Researcher: The target is a dynein light chain Tctex-type 1-like protein, with the sequence MALTTVLVSVEGVIGGNAYQHNKVNQWTSNVVEQCLNQLTKLGKPFKYIVTCVIMQKNGAGLHTASSCFWDNTTDGSCTVRWENKTMYCIVSVFGLAI

The starting binder is a nanobody, with the sequence QVQLQESGGGLVQPGGSLRLSCAASGDLSSMTAVGWYRQAPGHQRELVAVKLASGMTEYTESVKGRFTISRDNARKMVYLQMNSLKPEDTAVYYCNANKATATGYRHEWYEYWGQGTQVTVSS

Computed backbone of the complex, before any changes:
Amino acid sequence: MALTTVLVSVEGVIGGNAYQHNKVNQWTSNVVEQCLNQLTKLGKPFKYIVTCVIMQKNGAGLHTASSCFWDNTTDGSCTVRWENKTMYCIVSVFGLAI
Amino acid sequence: QVQLQESGGGLVQPGGSLRLSCAASGDLSSMTAVGWYRQAPGHQRELVAVKLASGMTEYTESVKGRFTISRDNARKMVYLQMNSLKPEDTAVYYCNANKATATGYRHEWYEYWGQGTQVTVSS
């Protein structure tokens, strides 16, 4: 569910577009908001953190990592990579049970 | 606004192949994503494959290299080609479609499901 939610959110916001520097701030905000809207509809007692990175494809490498000190039996995360011809979009979702 | 109907399920021997079809009764080309899920008895429904409007695909690990999702907007069809079938692939398979947009303050998300088609891989 989280994987599909993220992929569909990204596609819905930026699908069909090439990288545009003047739009990526709005795009990153829209992706995060769409992901949060759908995650909160699950009705589970969770706090969510969603991050979104949009990077133009220009031959440079990008590597990201995250680490959490939390309850491994109740909390979790998911990182999803989306791409088209001109850009990557990397979204991480962290769910922390209340 | 889209109705989905699966077909092509059935009984097949291990190692065999099967092609599932999903007919849409509406504008398939406007869907943000199409996909296939499956549910075996006693298990939660799980993602099998998803294809985004941009063409990007994702598969669950256990089917990678064996299953291929495709989409024919002109015929309003979504397909799942299943090769090298295993008994573990036995499940009811569901077609799924999502239409989602987010522009400024407007967020729209519609999700559509088919009724399912049984796939049985018998030894």

Where do they meet?

Modeller: With each chain numbered sequentially, the target site spans a helix from Leu3 to Val13, a second helix around Asn30 to Gln38, and strand residues Arg81 to Asn84. The binder's CDR2 lies by the first helix and the strand, while its CDR3 reaches both helices. All structures and binding effects here come from a prediction model, not from laboratory measurement.

Researcher: What does M56D do in CDR2?

Modeller: The modelled interface deteriorates. The binder's Met56 packs against the target's Leu7 and Trp82, whereas aspartate only grazes Trp82 and Glu83. A short, charged side chain probably makes a poor cover for this hydrophobic patch, especially beside a glutamate. Methionine stays.

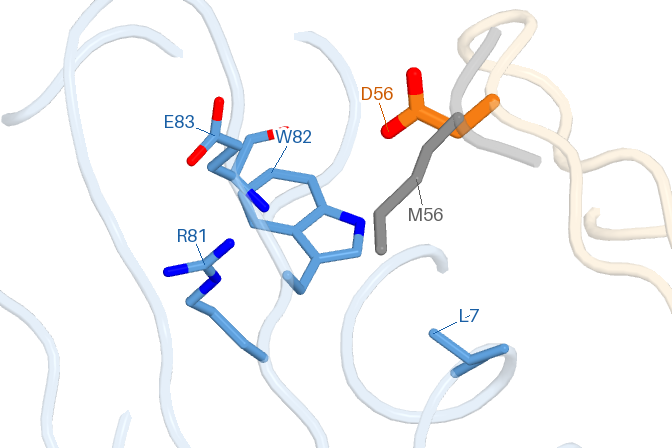
M56D near the target's Leu7, Trp82 and Glu83, with the old side chain gray, the new one orange and target residues blue. Only one of the repeated predictions is pictured each time, with dashes for its possible hydrogen bonds; the discussion ignores those that don't recur across predictions.

Researcher: And E58K+H107P?

Modeller: The pair is inferior by the score. In CDR2, Lys58 keeps glutamate's contact with the target's Leu7 and adds Leu3. In CDR3, His107 packs on the target's Glu33 and hydrogen-bonds to Gln34 and Asn37, which proline hardly reaches. Losing those bonds is a plausible cause, though the mutations are not separated.

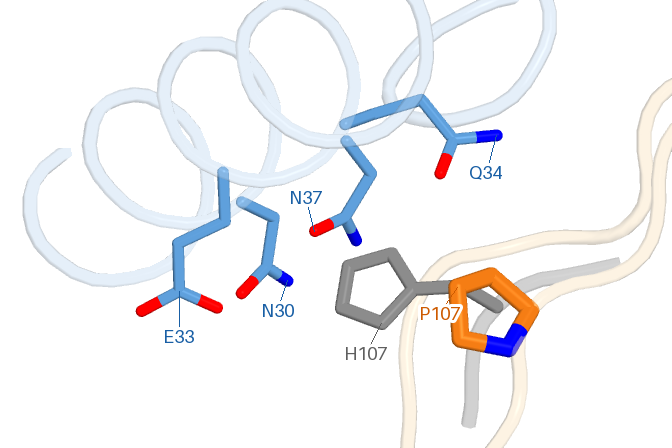
H107P beside the target's Asn30, Glu33, Gln34 and Asn37.

Researcher: How about V50A+L52M, both in CDR2?

Modeller: That design is far less likely to bind, by the model. Alanine loses Val50's faint contact with the target's Leu7, while Met52 meets the target's Leu7 and Glu11 just as leucine does. Some contacts even appear elsewhere, so the contacts do not explain a drop this large.

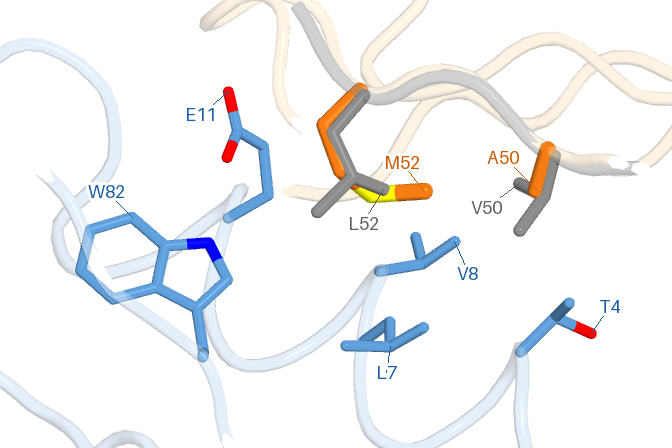
V50A+L52M with the target's Thr4, Leu7, Val8, Glu11 and Trp82.

Researcher: What happens with A100Y+T101R in CDR3?

Modeller: The modelled interface deteriorates. Tyr100 packs on the target's Val8, Gly12 and Gln34, which alanine only brushes, and hydrogen-bonds to Gln34. But Arg101 loses threonine's backbone hydrogen bond to that glutamine, and the binder's Trp109 comes away from the target's Ser9 and Gln34. The added bulk may displace the loop. The starting design remains the parent sequence.

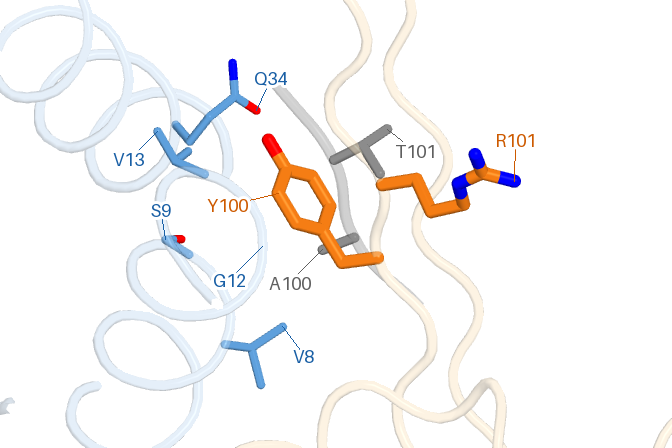
A100Y+T101R with the target's Val8, Ser9, Gly12, Val13 and Gln34.

Researcher: What about T101S+G104A in the same loop?

Modeller: The modelled interface improves, and this becomes the parent sequence. Ser101 keeps the backbone hydrogen bond to the target's Gln34. Ala104 makes one to the target's Asn30, which glycine scarcely touches. The binder's Glu108 also gains a backbone bond to Gln34, and its framework Leu47 packs on the target's Thr4. Trimming one side chain and replacing a flexible glycine may settle the loop, but neither mutation can be credited alone.

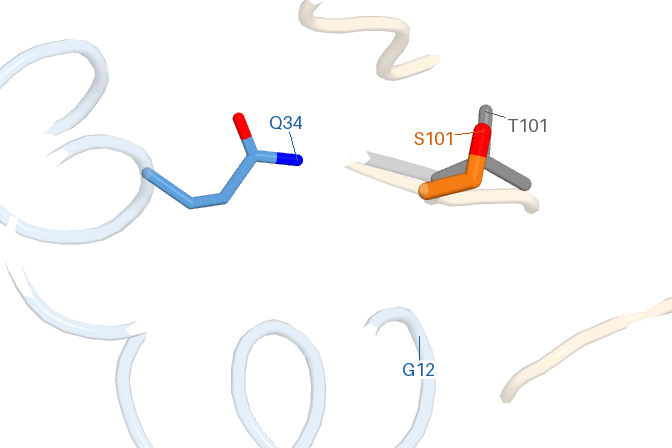
T101S beside the target's Gly12 and Gln34.

Researcher: From that parent, what does S101L+H107N give?

Modeller: A design that is inferior by the score. Leu101 has no stable target contact, and Asn107 gives up histidine's packing on the target's Glu33, only skimming Gln34 and Asn37. The backbone bonds from the binder's residues 101, 104 and 108 all disappear. As with arginine, a larger residue at 101 may not fit, though the mutation at 107 could contribute.

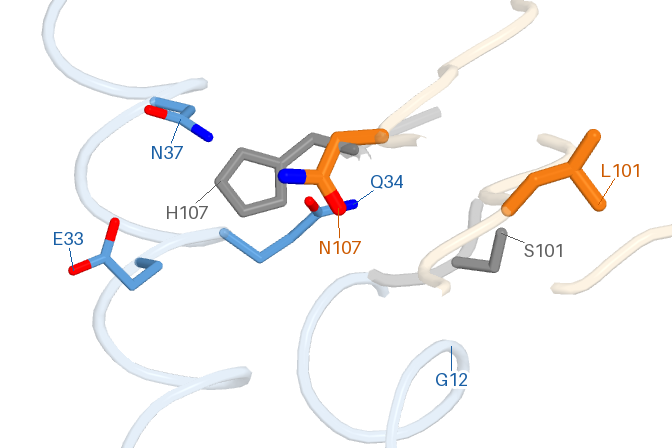
S101L+H107N with the target's Gly12, Glu33, Gln34 and Asn37.

Researcher: And A102P on its own?

Modeller: By the model, it is less likely to bind. The binder's Ala102 packs against the target's Gln34, while proline just brushes Gly12. The binder's Ala104 and His107 also lose their hold on the target's second helix. Proline restricts the backbone and probably bends CDR3 out of position.

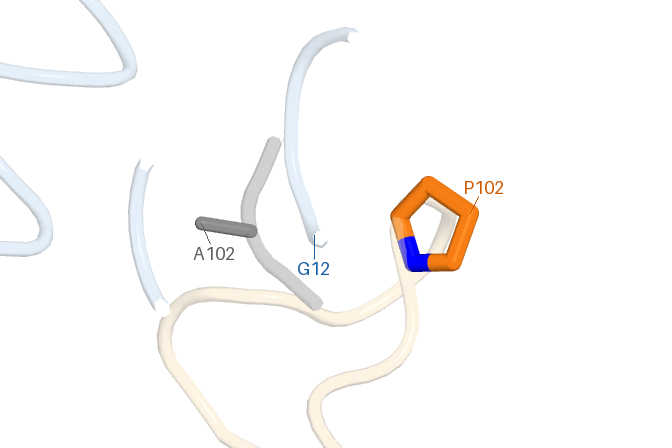
A102P near the target's Gly12, with the old binder laid onto the new pose.

Researcher: How does V50Y+A102E fare?

Modeller: The modelled interface deteriorates sharply. Tyr50 keeps the contact valine now has with the target's Thr4 and adds Val8, while Glu102 reaches the target's Val13 and Asn30 as well as Gln34. Yet the binder's Ala104 and Glu108 lose their backbone bonds, and its His107 leaves the target's Glu33. The larger side chains seem to make their own contacts at their neighbours' expense.

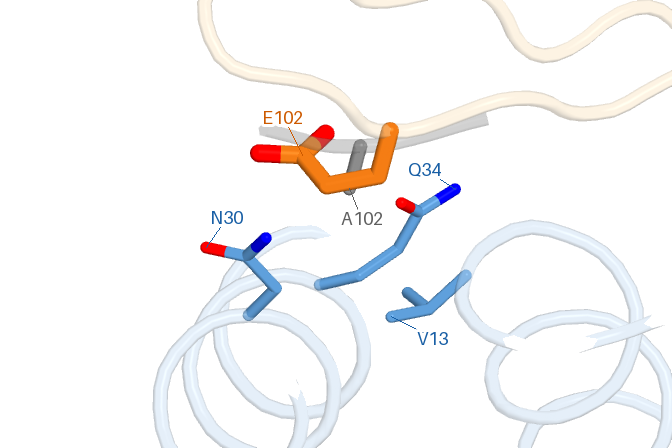
A102E with the target's Val13, Asn30 and Gln34.

Researcher: What about T32K+S101N, which involves CDR1?

Modeller: It is inferior by the score. The binder's Thr32 packs on the target's Val8 and Glu11; lysine keeps Glu11 but trades Val8 for Gly12. Asn101 loses the backbone bond to the target's Gln34. The binder's Ala102 gains a backbone-to-backbone bond with Gly12, but its Ala104 and Glu108 lose their bonds to the second helix. Again, enlarging residue 101 accompanies a shift in CDR3 contacts, although either mutation could be responsible.

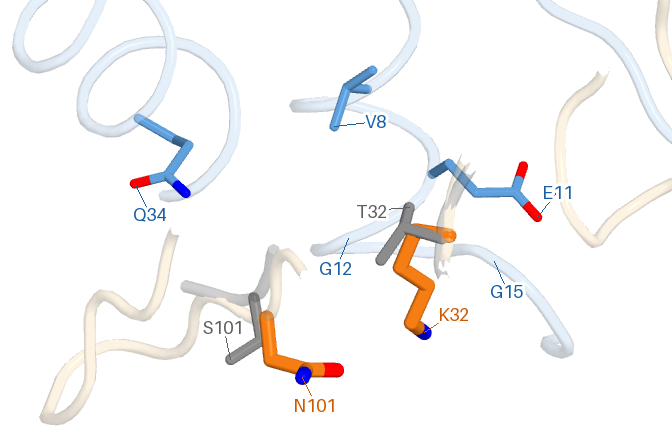
T32K+S101N with the target's Val8, Glu11, Gly12, Gly15 and Gln34.

Researcher: What does T103Y do in CDR3?

Modeller: It makes the design less likely to bind, by the model. Threonine and tyrosine both only graze the target's Asn30, so the ring adds no packing. Meanwhile the binder's Ala104 loses its bond to Asn30, and its Leu47 leaves the target's Thr4, which suggests an indirect effect on the pose.

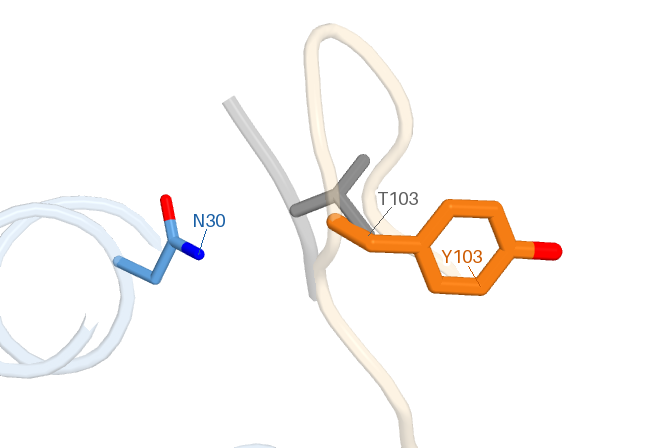
T103Y beside the target's Asn30.

Researcher: And L52M+N98D?

Modeller: That is far inferior by the score, and the model cannot place the binder with confidence. In the parent sequence, Leu52 packs on the target's Leu7 and Glu11, and CDR3's Asn98 on the target's Val8. A new charge against valine could be costly, but without a reliable structure that remains a guess.

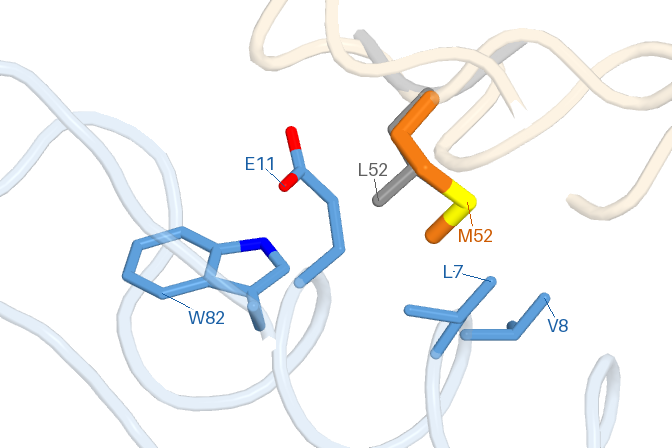
L52M with the target's Leu7, Val8, Glu11 and Trp82, the variant laid onto the earlier design's pose.

Researcher: What comes of S54H in CDR2?

Modeller: The design is more likely to bind, by the model, and becomes the parent sequence. His54 retains serine's backbone and side-chain hydrogen bonds to the target's Glu11. It also packs on the target's Glu11, Trp82 and Asn84 and hydrogen-bonds to the backbone of Glu83. Further away, the binder's His107 regains its bond to the target's Asn37. A ring that both packs and hydrogen-bonds appears well suited to bridging the first helix and the strand.

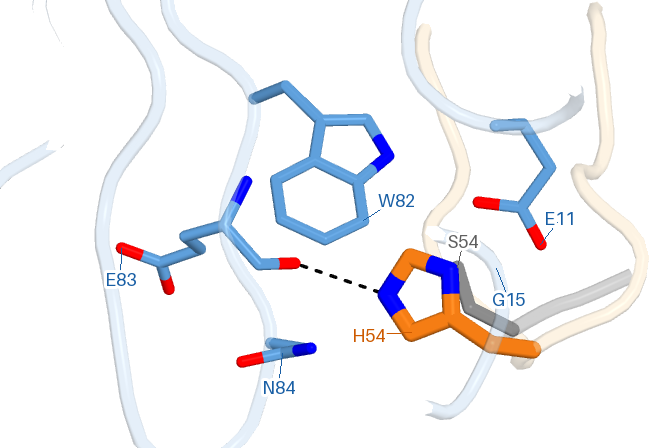
S54H with the target's Glu11, Gly15, Trp82, Glu83 and Asn84.

Researcher: How about H54I+A104T next?

Modeller: The modelled interface deteriorates greatly, leaving no trustworthy pose. Isoleucine's side chain cannot make histidine's hydrogen bonds to the target's Glu11 and Glu83, and a branched threonine might disturb the binder's backbone where it meets the target's Asn30. Both explanations are inferences, and this step cannot separate them.

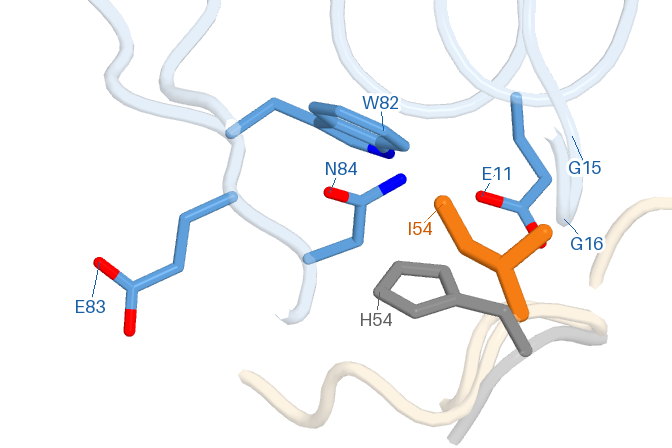
H54I near the target's Glu11, Trp82, Glu83 and Asn84, the variant laid onto the earlier design's pose.

Researcher: What does W109N do in CDR3?

Modeller: It is inferior by the score. The binder's Trp109 spans both target helices, packing on Thr5, Val8, Ser9, Gln34 and Gln38. Asparagine hydrogen-bonds to Gln38 but keeps only that partner. The binder's Leu47 and Val50 also leave the target's Thr4, and its Ser101 loses the bond to Gln34. A polar contact apparently cannot replace the broad aromatic surface.

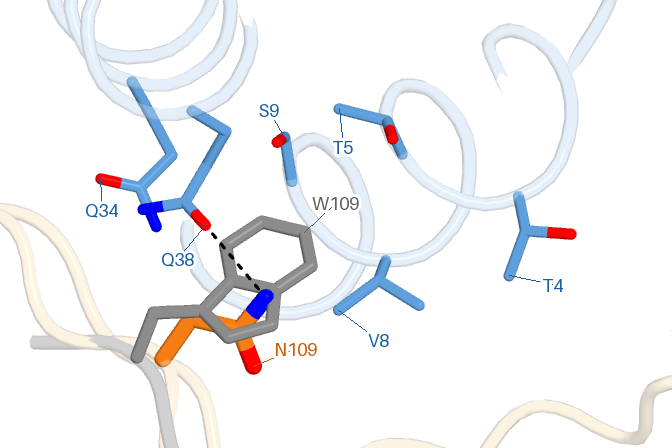
W109N with the target's Thr4, Thr5, Val8, Ser9, Gln34 and Gln38.

Researcher: And L52M by itself?

Modeller: The model rates it less likely to bind. Methionine keeps leucine's contacts with the target's Leu7 and Glu11 and adds Val8, so the contacts alone do not explain this. Branched, less flexible leucine may simply fit better. The earlier pairs containing L52M fall further, hinting that V50A and N98D carry their own costs, although their parent sequences differ.

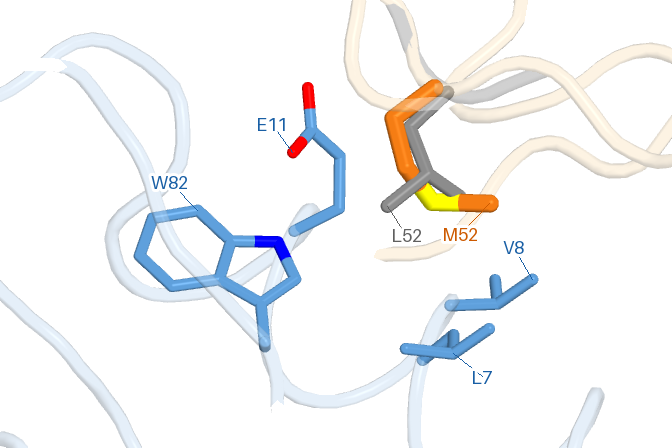
L52M with the target's Leu7, Val8, Glu11 and Trp82.

Researcher: What happens with H107F?

Modeller: The modelled interface deteriorates. The binder's His107 packs on the target's Glu33 and Gln34 and hydrogen-bonds to Asn37. Phenylalanine cannot make that bond and instead lies against the target's Gly12, Val13 and Gln34. The binder also loses its Ser101 bond and the packing of Leu47 and Val50. Considering proline and asparagine too, this position seems to need both histidine's reach and its polarity.

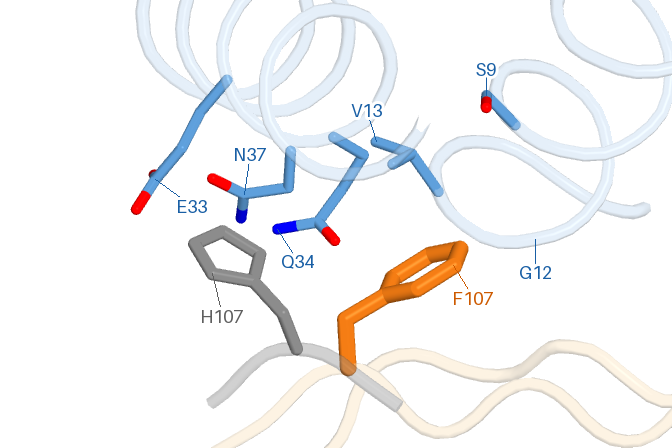
H107F with the target's Gly12, Val13, Glu33, Gln34 and Asn37.

Researcher: And T32N in CDR1?

Modeller: It is inferior by the score. Asparagine keeps the contact with the target's Glu11 but loses Val8, as lysine does. Threonine's methyl group probably suits that hydrophobic neighbour, so threonine stays.

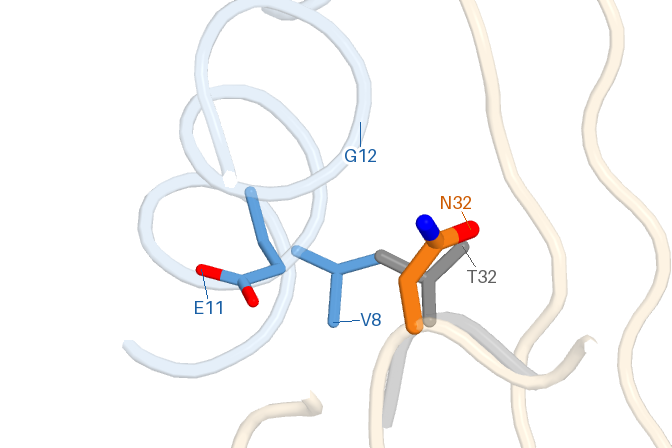
T32N with the target's Val8, Glu11 and Gly12.

Researcher: Which design is best overall?

Modeller: The one carrying T101S+G104A+S54H. It is far superior to the start by the score, and its predicted interface is confident. Its sequence is QVQLQESGGGLVQPGGSLRLSCAASGDLSSMTAVGWYRQAPGHQRELVAVKLAHGMTEYTESVKGRFTISRDNARKMVYLQMNSLKPEDTAVYYCNANKASATAYRHEWYEYWGQGTQVTVSS

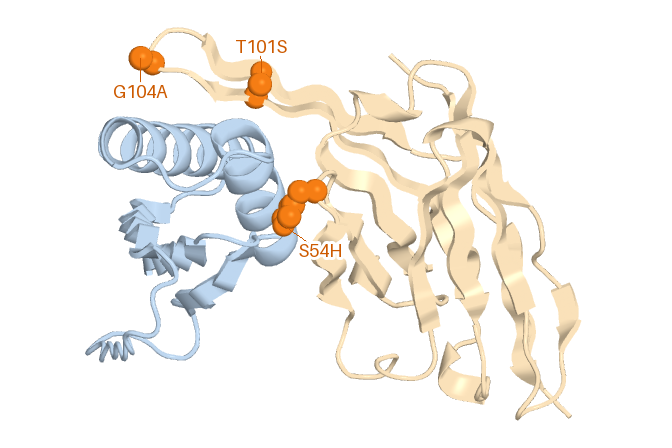
The final complex, with the target pale blue, the binder pale orange and side chains that differ from the start as orange spheres.

Researcher: So what does this target want from a binder?

Modeller: Along the target's first helix and strand, the predictions favor compact packing from the binder's Thr32, Val50 and Leu52, with hydrophobic Met56 against the target's Trp82. The binder's His54 supplies a polar ring linking the target's Glu11 to the strand, and its Trp109 a large aromatic surface across both helices.

Along the second helix, they favor small CDR3 residues, Ser101, Ala102 and Ala104, which probably let the backbone hydrogen-bond to the target's Asn30 and Gln34, together with the binder's His107 reaching the target's Asn37.

They disfavor bulk or proline in the binder's 101 to 103 stretch, aspartate at 56, methionine at 52, and replacing either histidine or Trp109. A new contact is a poor guide by itself: several variants gain one while losing CDR3's backbone bonds, and are predicted to bind less well.